# An antibody Fv against a bacterial thioredoxin-like domain

A phenylalanine marks the site on this bacterial thioredoxin-like fold domain-containing protein. It closes a helical turn bearing an aspartate and an arginine, and the site continues through loops to a strand rich in valine and isoleucine. All structures and binding effects described here are predictions from computer-built interfaces, and none is a measurement.

Target sequence: MSAGVEILIIESVEPCEQCLRAREVARLVAEKYDGVTVRVISVLDEEADRFGVVMTPTVVVNGVIISVRRAPDPERLERLVRQRLGGVGQ

Starting Fv: VH: QVQLVQSGAEVKKPGSSVKVSCKASGGTFIEHIMSWVRQAPGQGLEWMGGILPIAEFINYAQKFQGRVTITADESTSTAYMELSSLRSEDTAVYYCARGTNTEFPLTFPYWGRGTLVTVSS VL: DIQMTQSPSTLSASVGDRVTITCRASEGVYDNLAWYQQKPGKAPKLLIYKADTLESGVPSRFSGSRSGTEFTLTISSLQPDDFATYYCQQSRLGYATFGGGTKVEIK

Structure prediction before any mutation:
């Protein structure tokens, strides 16, 4: 139950420019906050199929798809992550 | 409790367009795929496409590509479906349907009541 | 697109009968399969998702199963409220595809 926040990145086998940008944006957010993890999977993984969106990069925060075919907006990603971490007090 | 409220029934002439709205209340509008599903009289269900506003992502069924346009207005929590170049076989009930934006996001626990669009001369 | 072949198209049954409805996917869809019930003039109602998981509030007489690309909806003991049309729906690969439907009628 108490999980922190997971940022999942679904990327092409050979990461595209936006895939690499998505990793960078996610890493910077994860470095700012305790309880944030980043996980990267291939578009070829079975797990990627379950989201039904196979375009890359796809970025998912705690199961919510927040961007498709592009890196997420850094400020939007950070805001979403903070909301998930602070949901109890807020 | 998610509620999806659709615009009212419409009667249209062949060759025209129709735009149906679906206002969502409850939950977080931009984080969920809103889909459009139609059903002609006596026929089955047919998925037309869907939009995920937070990701600015839209996907259309191949059959409707080029005739359907799906949009969303985040400020009013309203999705729209516009179908152009109407023909009599487009007479149907048009539903909006919303999934969860988790595992299996195109599984629809929430449906609007449907909008009847009648295309006749 | 993945095609869903649903059978039978019409089924006559009596209250108390065990009812089985089948969908076959044209290619693998894993667990991305849902079942819906629809009554005349109403929107569809989700019964089962993830192939075999019952949606909240759905009676336990409904169940789903999968064998390869074949999926089955079973009503263990048909009730008067269960006379309706049933649809399967797959959603792998970012598209939703519905089966043709099965109308369950009173015998």
């Amino acid at each position: 139950m108490s999980a922190g926040v997971e940022i999942l990145i679904i990327e092409s086998v050979e990461p595209c420019e936006q895939c690499l940008r998505a990793r960078e944006v996610a890493r910077l957010v994860a470095e700012k906050y305790d309880g944030v993890t980043v996980r990267v999977i291939s578009v070829l993984d079975e797990e990627a199929d379950r989201f039904g969106v196979v375009m890359t990069p796809t970025v998912v925060v705690n199961g919510v798809i927040i961007s498709v075919r592009r890196a997420p907006d850094p400020e939007r990603l950070e805001r979403l992550v903070r909301q998930r971490l602070g949901g109890v007090g807020q | 409790q998610v509620q999806l409220v659709q615009s009212g029934a419409e009667v249209k002439k062949p060759g025209s367009s129709v735009k149906v709205s679906c206002k969502a209340s409850g939950g977080t509008f931009i984080e969920h795929i809103m889909s459009w599903v139609r059903q002609a009289p006596g026929q089955g269900l047919e998925w037309m496409g869907g939009i995920l506003p937070i990701a600015e992502f839209i996907n259309y069924a191949q059959k409707f590509q080029g005739r359907v346009t799906i949009t969303a207005d985040e400020s009013t929590s309203t999705a729209y479906m516009e179908l152009s170049s109407l023909r009599s076989e487009d007479t149907a009930v048009y539903y909006c349907a919303r999934g969860t934006n988790t595992e299996f996001p195109l599984t629809f626990p929430y449906w609007g009541r449907g909008t009847l669009v009648t295309v006749s001369s | 697109d993945i095609q869903m072949t649903q059978s039978p198209s019409t089924l006559s049954a009596s209250v108390g009968d065990r009812v089985t409805i089948t969908c076959r996917a044209s290619e693998g869809v894993y667990d991305n399969l849902a079942w819906y019930q629809q009554k005349p003039g109403k929107a569809p109602k989700l019964l089962i998702y993830k192939a075999d998981t019952l949606e909240s509030g759905v009676p336990s007489r409904f169940s789903g199963s999968r064998s390869g690309t074949e999926f089955t909806l079973t009503i263990s003991s048909l009730q008067p409220d269960d006379f309706a049309t049933y649809y399967c729906q797959q959603s792998r690969l970012g598209y939703a595809t519905f089966g043709g439907g099965t109308k369950v009628e009173i015998k």

The prefixes H: and L: denote the antibody's heavy and light chains, and unprefixed residues belong to the target. Numbering is sequential along each chain. Each step is made from the running best and compared with it.

## The strand and the helical turn

At the start, CDR-H2 lies along Ile65 to Val68, while CDR-H3 and the light chain meet Asp49, Arg50, Phe51 and Gly52.

Step 1, H:L52Q/H:I54E/H:P105W/L:G94Q, is strongly disfavored by the calculation, which cannot place the variant reliably. In the starting design, H:Leu52 rests on Ile65, H:Ile54 on Ile66 and Arg76, and H:Pro105 on Phe51, while L:Gly94 forms a backbone hydrogen bond with Gly52. Polar groups against the isoleucines would be costly to strip of water, though the added bulk elsewhere could matter as much.

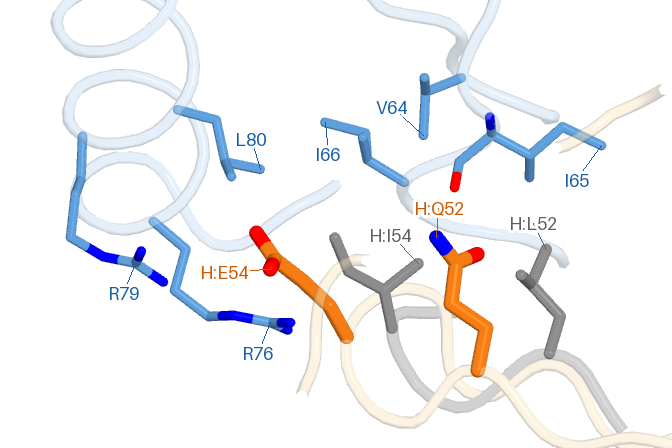
H:I54E and H:L52Q beside Ile65, Ile66 and Arg76, with old side chains gray, new ones orange and target residues blue. These views use one predicted model apiece and draw its polar contacts as dashes; only those that persist from model to model count as bonds in the text.

In step 2, H:L52Y/H:F57R/H:N101R is predicted to impair binding severely. No dependable binding mode emerges. The original residues all touch nonpolar side chains: H:Leu52 meets Ile65, H:Phe57 meets Met55 and Val68, and H:Asn101 meets Val64. Arginine may suit such surroundings poorly, and tyrosine may crowd the leucine's place.

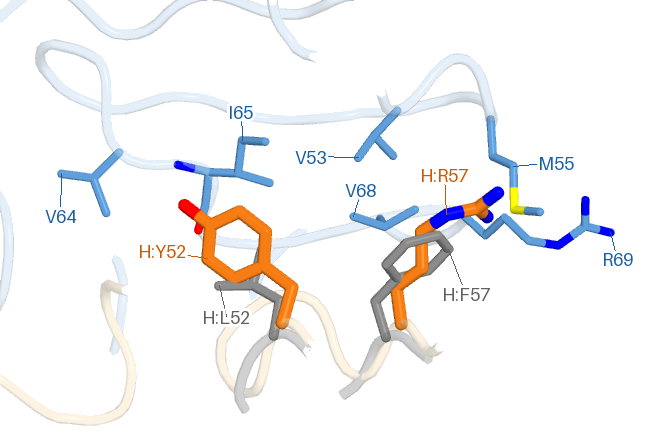
H:F57R and H:L52Y near Met55, Ile65 and Val68, with the variant laid onto the earlier pose.

The calculation also heavily disfavors step 3, H:A55M/H:F57I/H:N101F/H:P105W, and leaves its geometry uncertain. Every new side chain is hydrophobic, so nonpolar character alone seems insufficient. Shape may matter where the small H:Ala55 sits against Ser67 and the compact H:Pro105 against Phe51.

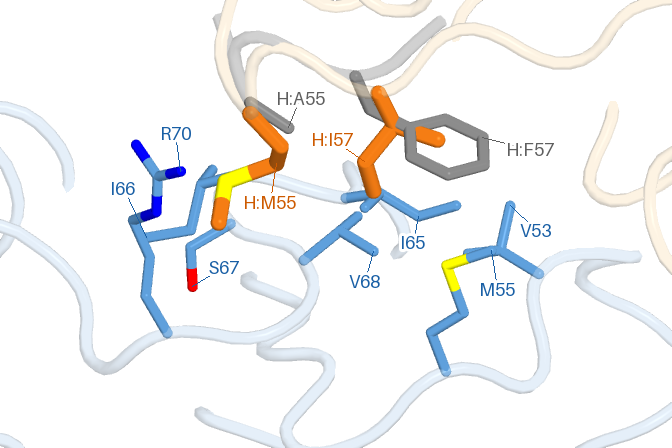
H:A55M and H:F57I near Met55, Ser67 and Val68, superimposed on the earlier pose.

Step 4 introduces H:I54F/H:A55W/H:N101Y/H:E103W and is predicted to impair binding greatly. It puts large rings at positions facing Ile66, Ser67 and Val64, and removes the charge that pairs H:Glu103 with Arg50. Crowding and the missing salt bridge are both plausible causes, but without a credible complex neither can be confirmed.

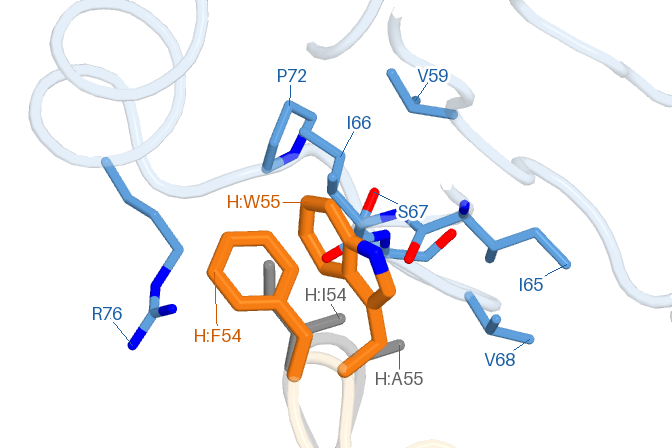
H:A55W and H:I54F beside Ile66, Ser67 and Arg76, overlaid on the earlier pose.

## Met55, Val68 and the neighboring contacts

Step 5, H:F57Y/L:Y30S/L:L93N, is favored by the calculation and becomes the running best. H:Tyr57 preserves the ring's packing on Met55 and Val68. L:Ser30 stays against Asp49 but gives up the tyrosine's contact with Glu46. L:Asn93 only brushes Gly52 and Val54, much as leucine brushed Asp49 and Gly52. Smaller polar residues may suit this edge, although the contacts do not clearly explain the gain.

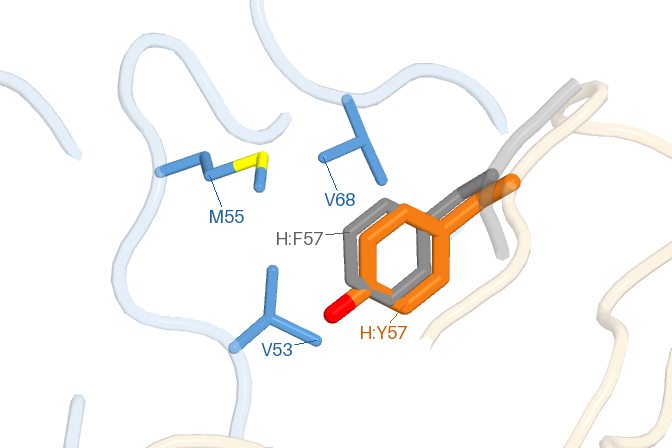
H:F57Y beside Val53, Met55 and Val68.

With H:I54R/H:T102M/L:D31E, step 6 is predicted to impair binding sharply, and the Fv finds no convincing position. In the running best, H:Ile54 packs on Ile66 and Leu80 and makes a backbone hydrogen bond to Arg76. An arginine here would bring charge to a nonpolar patch beside another positive group. Methionine also lacks the hydroxyl with which H:Thr102 bonds to the Gly63 backbone. L:Asp31 has no stable contact to lose.

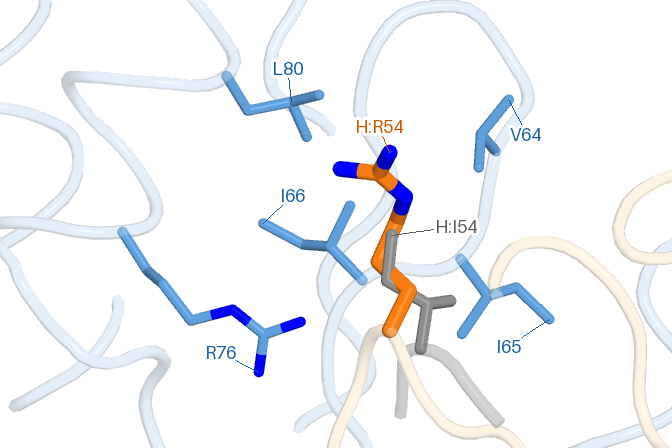
H:I54R near Ile66, Arg76 and Leu80.

Step 7, H:A55P/H:E56T/L:K50F, is strongly disfavored and yields no trustworthy arrangement. Removing L:Lys50 should relieve a like-charge approach to Arg50. However, threonine cannot replace the salt bridge from H:Glu56 to Arg70, and proline may distort the loop where H:Ala55 meets Ser67.

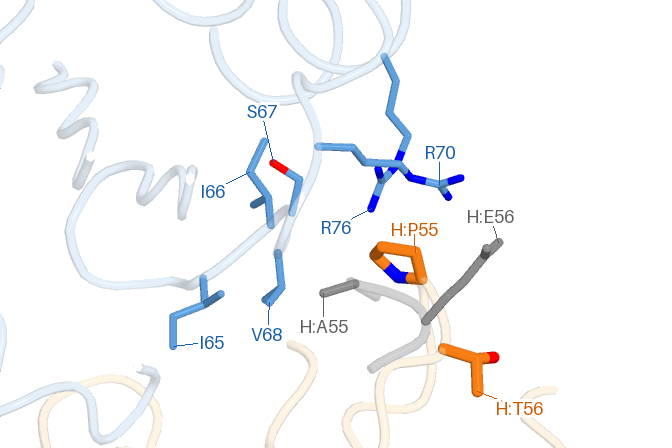
H:A55P and H:E56T near Ser67 and Arg70, set onto the earlier pose.

## The arginines and the loop at Gly63

For step 8, H:Y57A/H:T102S/H:E103A, the prediction is impaired binding. H:Ala57 loses Met55 and scarcely reaches Val68. H:Ala103 gives up the packing and salt bridge with Arg50, merely grazing that residue, Phe51 and Gly63. Since H:Ser102 retains both the Gly63 hydrogen bond and the Val64 contact, the alanines are the likelier causes.

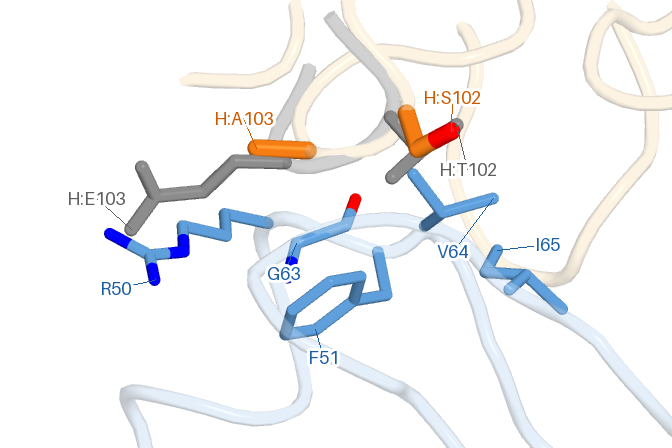
H:T102S and H:E103A near Arg50, Phe51, Gly63 and Val64.

H:L52W/H:E56D/L:D31L, in step 9, is heavily disfavored by the calculation. H:Asp56 keeps the Arg70 salt bridge, and position L:31 still makes no lasting contact. H:Trp52, however, packs on Val53 and Val68 instead of Ile65. Although H:Pro105 picks up Ile65, H:Glu31 loses its packing on Val64, H:Ile54 on Ile66 and H:Ala55 on Ser67. The large indole may be levering the heavy chain off the strand.

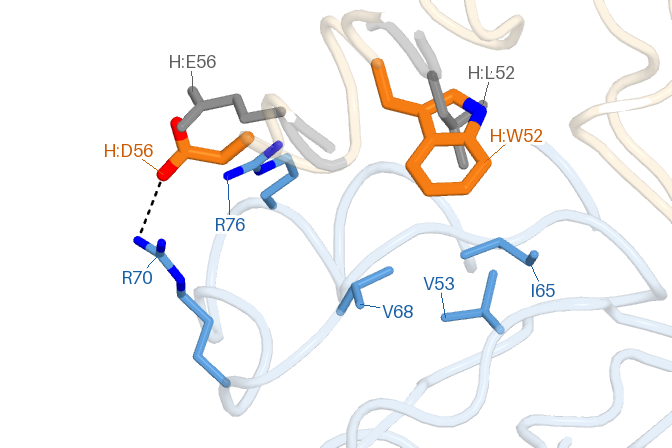
H:L52W and H:E56D near Val53, Ile65, Val68 and Arg70.

Step 10, H:L52V/H:E56D/H:T102R/L:D31E, is predicted to impair binding. The shorter H:Val52 hardly reaches Ile65, and H:Asp56 here fails to hold Arg70, suggesting that aspartate's reach is marginal. H:Arg102 trades the Gly63 hydrogen bond and Val64 packing for glancing contacts with Asn62 and Gly63. L:Glu31, like the aspartate before it, has no steady partner.

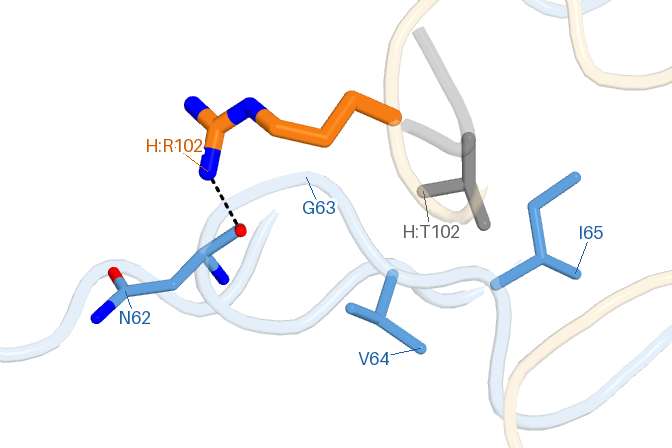
H:T102R beside Asn62, Gly63 and Val64.

## Around Ser67 and Phe51

The calculation strongly disfavors step 11, H:A55N/H:P105I/L:N32T, and settles on no reliable complex. The mutations disturb the fit of H:Ala55 on Ser67, the proline ring on Phe51 and the hydrogen bond from L:Asn32 to the Asp49 backbone. Threonine may be too short to reproduce that bond.

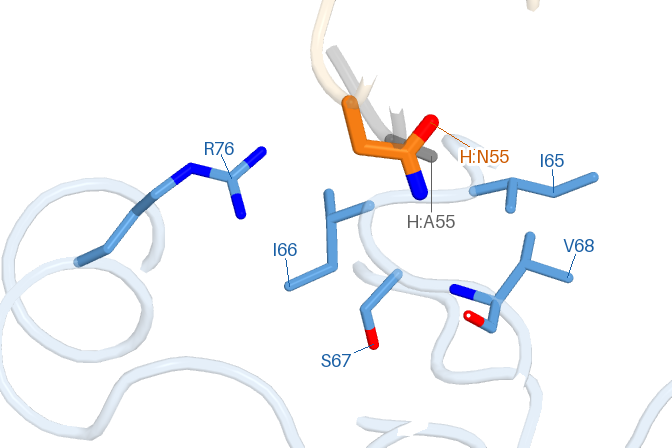
H:A55N near Ile66, Ser67 and Val68, with the variant placed on the earlier pose.

Step 12 combines H:E31N/H:L52M/H:Y57F/L:N93Q and is predicted to impair binding greatly. Its placement is unresolved. Phenylalanine at H:57 already packs on Met55 and Val68 in the starting design, and L:Asn93 is peripheral. Suspicion therefore falls more on the loss of H:Glu31, which packs on Val64 and pairs with Arg84, or on a flexible methionine replacing leucine against Ile65.

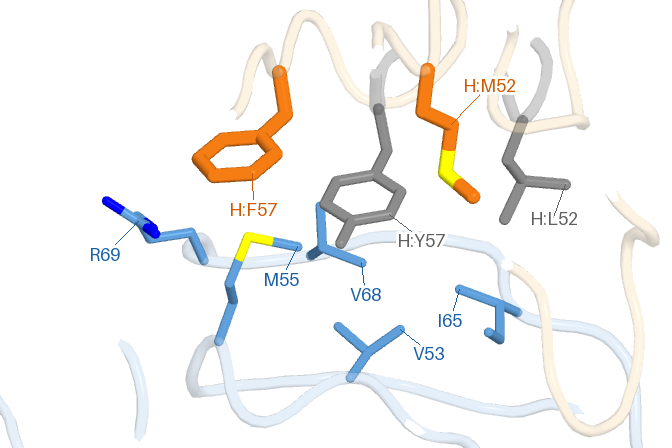
H:Y57F and H:L52M near Met55, Ile65 and Val68.

In step 13, H:A55N/H:P105F/L:S30L is strongly disfavored. Locally it looks attractive: H:Asn55 adds hydrogen bonds to Ser67 and the Val68 backbone, H:Phe105 leaves Phe51 for Met55, Ile65 and Val68, and L:Leu30 stays on Asp49. Yet the whole Fv shifts. H:Pro53 and H:Glu74 engage Arg76 and H:Tyr57 meets Arg69, while the packing of H:Glu31 on Val64, H:Leu52 on Ile65 and H:Glu103 on Arg50 disappears. The new contacts apparently cannot repay the loss of the original fit.

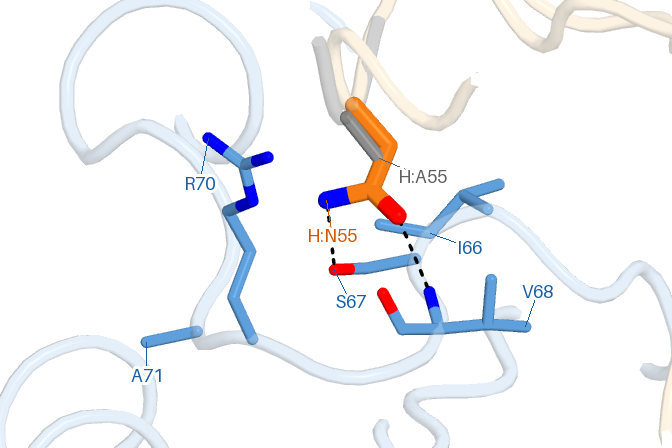
H:A55N near Ser67 and Val68, with the old binder laid onto the new pose.

Step 14, H:A55G/H:E56S/H:F104Y/L:S30D, is predicted to impair binding severely and gives no well-defined binding mode. Glycine removes the methyl group facing Ser67, and serine removes the charge facing Arg70. L:Asp30 would set a carboxylate beside Asp49, a likely repulsion. The effect of adding a hydroxyl to H:Phe104, which lies on Arg50, cannot be separated from these.

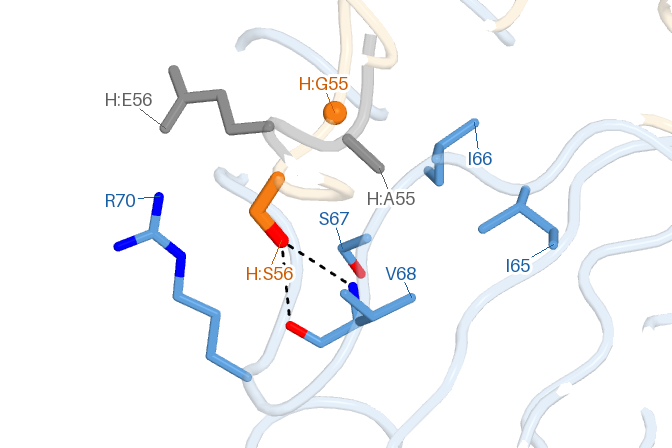
H:E56S and H:A55G beside Ser67, Val68 and Arg70.

## From Asp49 to Val64

Step 15, H:T102Q/H:F104Y/L:D31N/L:R92Y, is predicted to improve binding and becomes the running best. H:Tyr104 packs on Arg50 and regains the backbone-to-backbone hydrogen bond seen in the starting design. L:Asn31 grazes Glu46, where the former aspartate had no steady contact, and shedding a negative charge may help near this acidic patch.

Other contacts diminish. H:Gln102 loses the threonine's Gly63 bond and Val64 packing, only skimming Arg50, Phe51 and Gly63. L:Tyr92 exchanges the Asp49 salt bridge for light contact with Asp49 and Gly52 to Val54. The contacts thus explain the gain only partly, but they suggest that neither lost polar bond is essential.

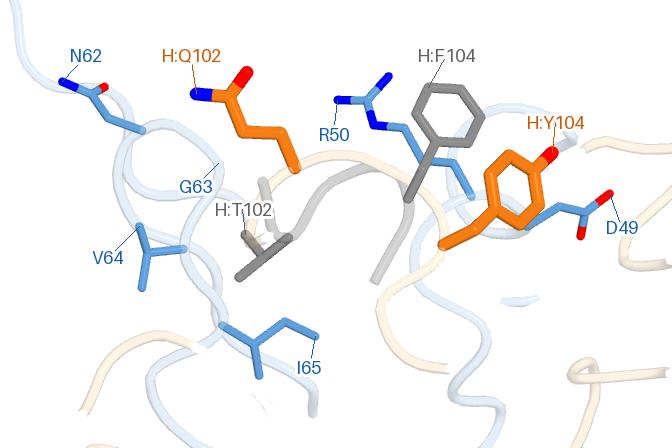
H:T102Q and H:F104Y near Asp49, Arg50, Asn62 and Gly63.

The calculation favors step 16, H:M34F/H:T100F/H:N101Q, which takes over as the running best. Positions H:34 and H:100 have no persistent target contact before or after, and H:Gln101 only brushes Gly63 and Val64, where asparagine packed on Val64. The neighboring H:Gln102, however, gains a hydrogen bond to the Asn62 backbone. The mutations may act indirectly by repositioning CDR-H3, though none is tested alone.

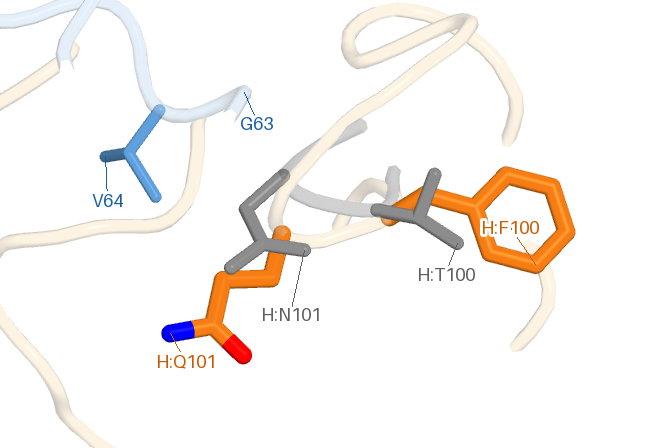
H:N101Q and H:T100F with Gly63 and Val64.

## What the target asks of a binder

The step 16 design, which also carries the mutations of steps 5 and 15, is the best overall. It is predicted to bind far better than the starting Fv, and its interface is modelled with confidence.

Final Fv: VH: QVQLVQSGAEVKKPGSSVKVSCKASGGTFIEHIFSWVRQAPGQGLEWMGGILPIAEYINYAQKFQGRVTITADESTSTAYMELSSLRSEDTAVYYCARGFQQEYPLTFPYWGRGTLVTVSS VL: DIQMTQSPSTLSASVGDRVTITCRASEGVSNNLAWYQQKPGKAPKLLIYKADTLESGVPSRFSGSRSGTEFTLTISSLQPDDFATYYCQQSYNGYATFGGGTKVEIK

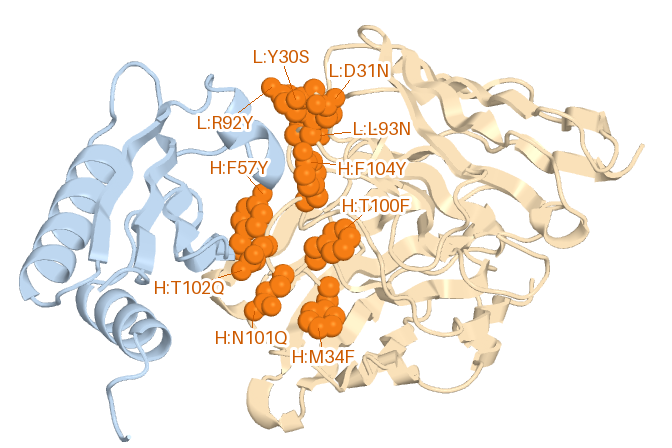
The final complex, with the target pale blue, the Fv pale orange and side chains that differ from the start as orange spheres.

Along the strand, the predictions favor closely fitted nonpolar side chains: H:Leu52 on Ile65, H:Ile54 on Ile66 and Leu80, the small H:Ala55 on Ile66 and Ser67, and an aromatic H:Tyr57 on Val68. Glutamates flank this patch, H:Glu31 pairing with Arg84 and H:Glu56 with Arg70 and Arg76.

At the helical turn, they favor the compact H:Pro105 on Phe51, with H:Glu103 and the ring of H:Tyr104 against Arg50. Asp49 takes neutral partners, with hydrogen bonds from L:Ser30 and L:Asn32 and packing from L:Tyr92. L:Gly94 and H:Gln102 bond to the loop backbone at Gly52 and Asn62.

The predictions argue against resizing or charging the residues on the strand, enlarging H:Pro105, removing the glutamates or placing an acid beside Asp49. Because mutations always come in groups, these cautions remain inferences. The favored combinations preserve the core packing while adjusting its edges and the residues behind it.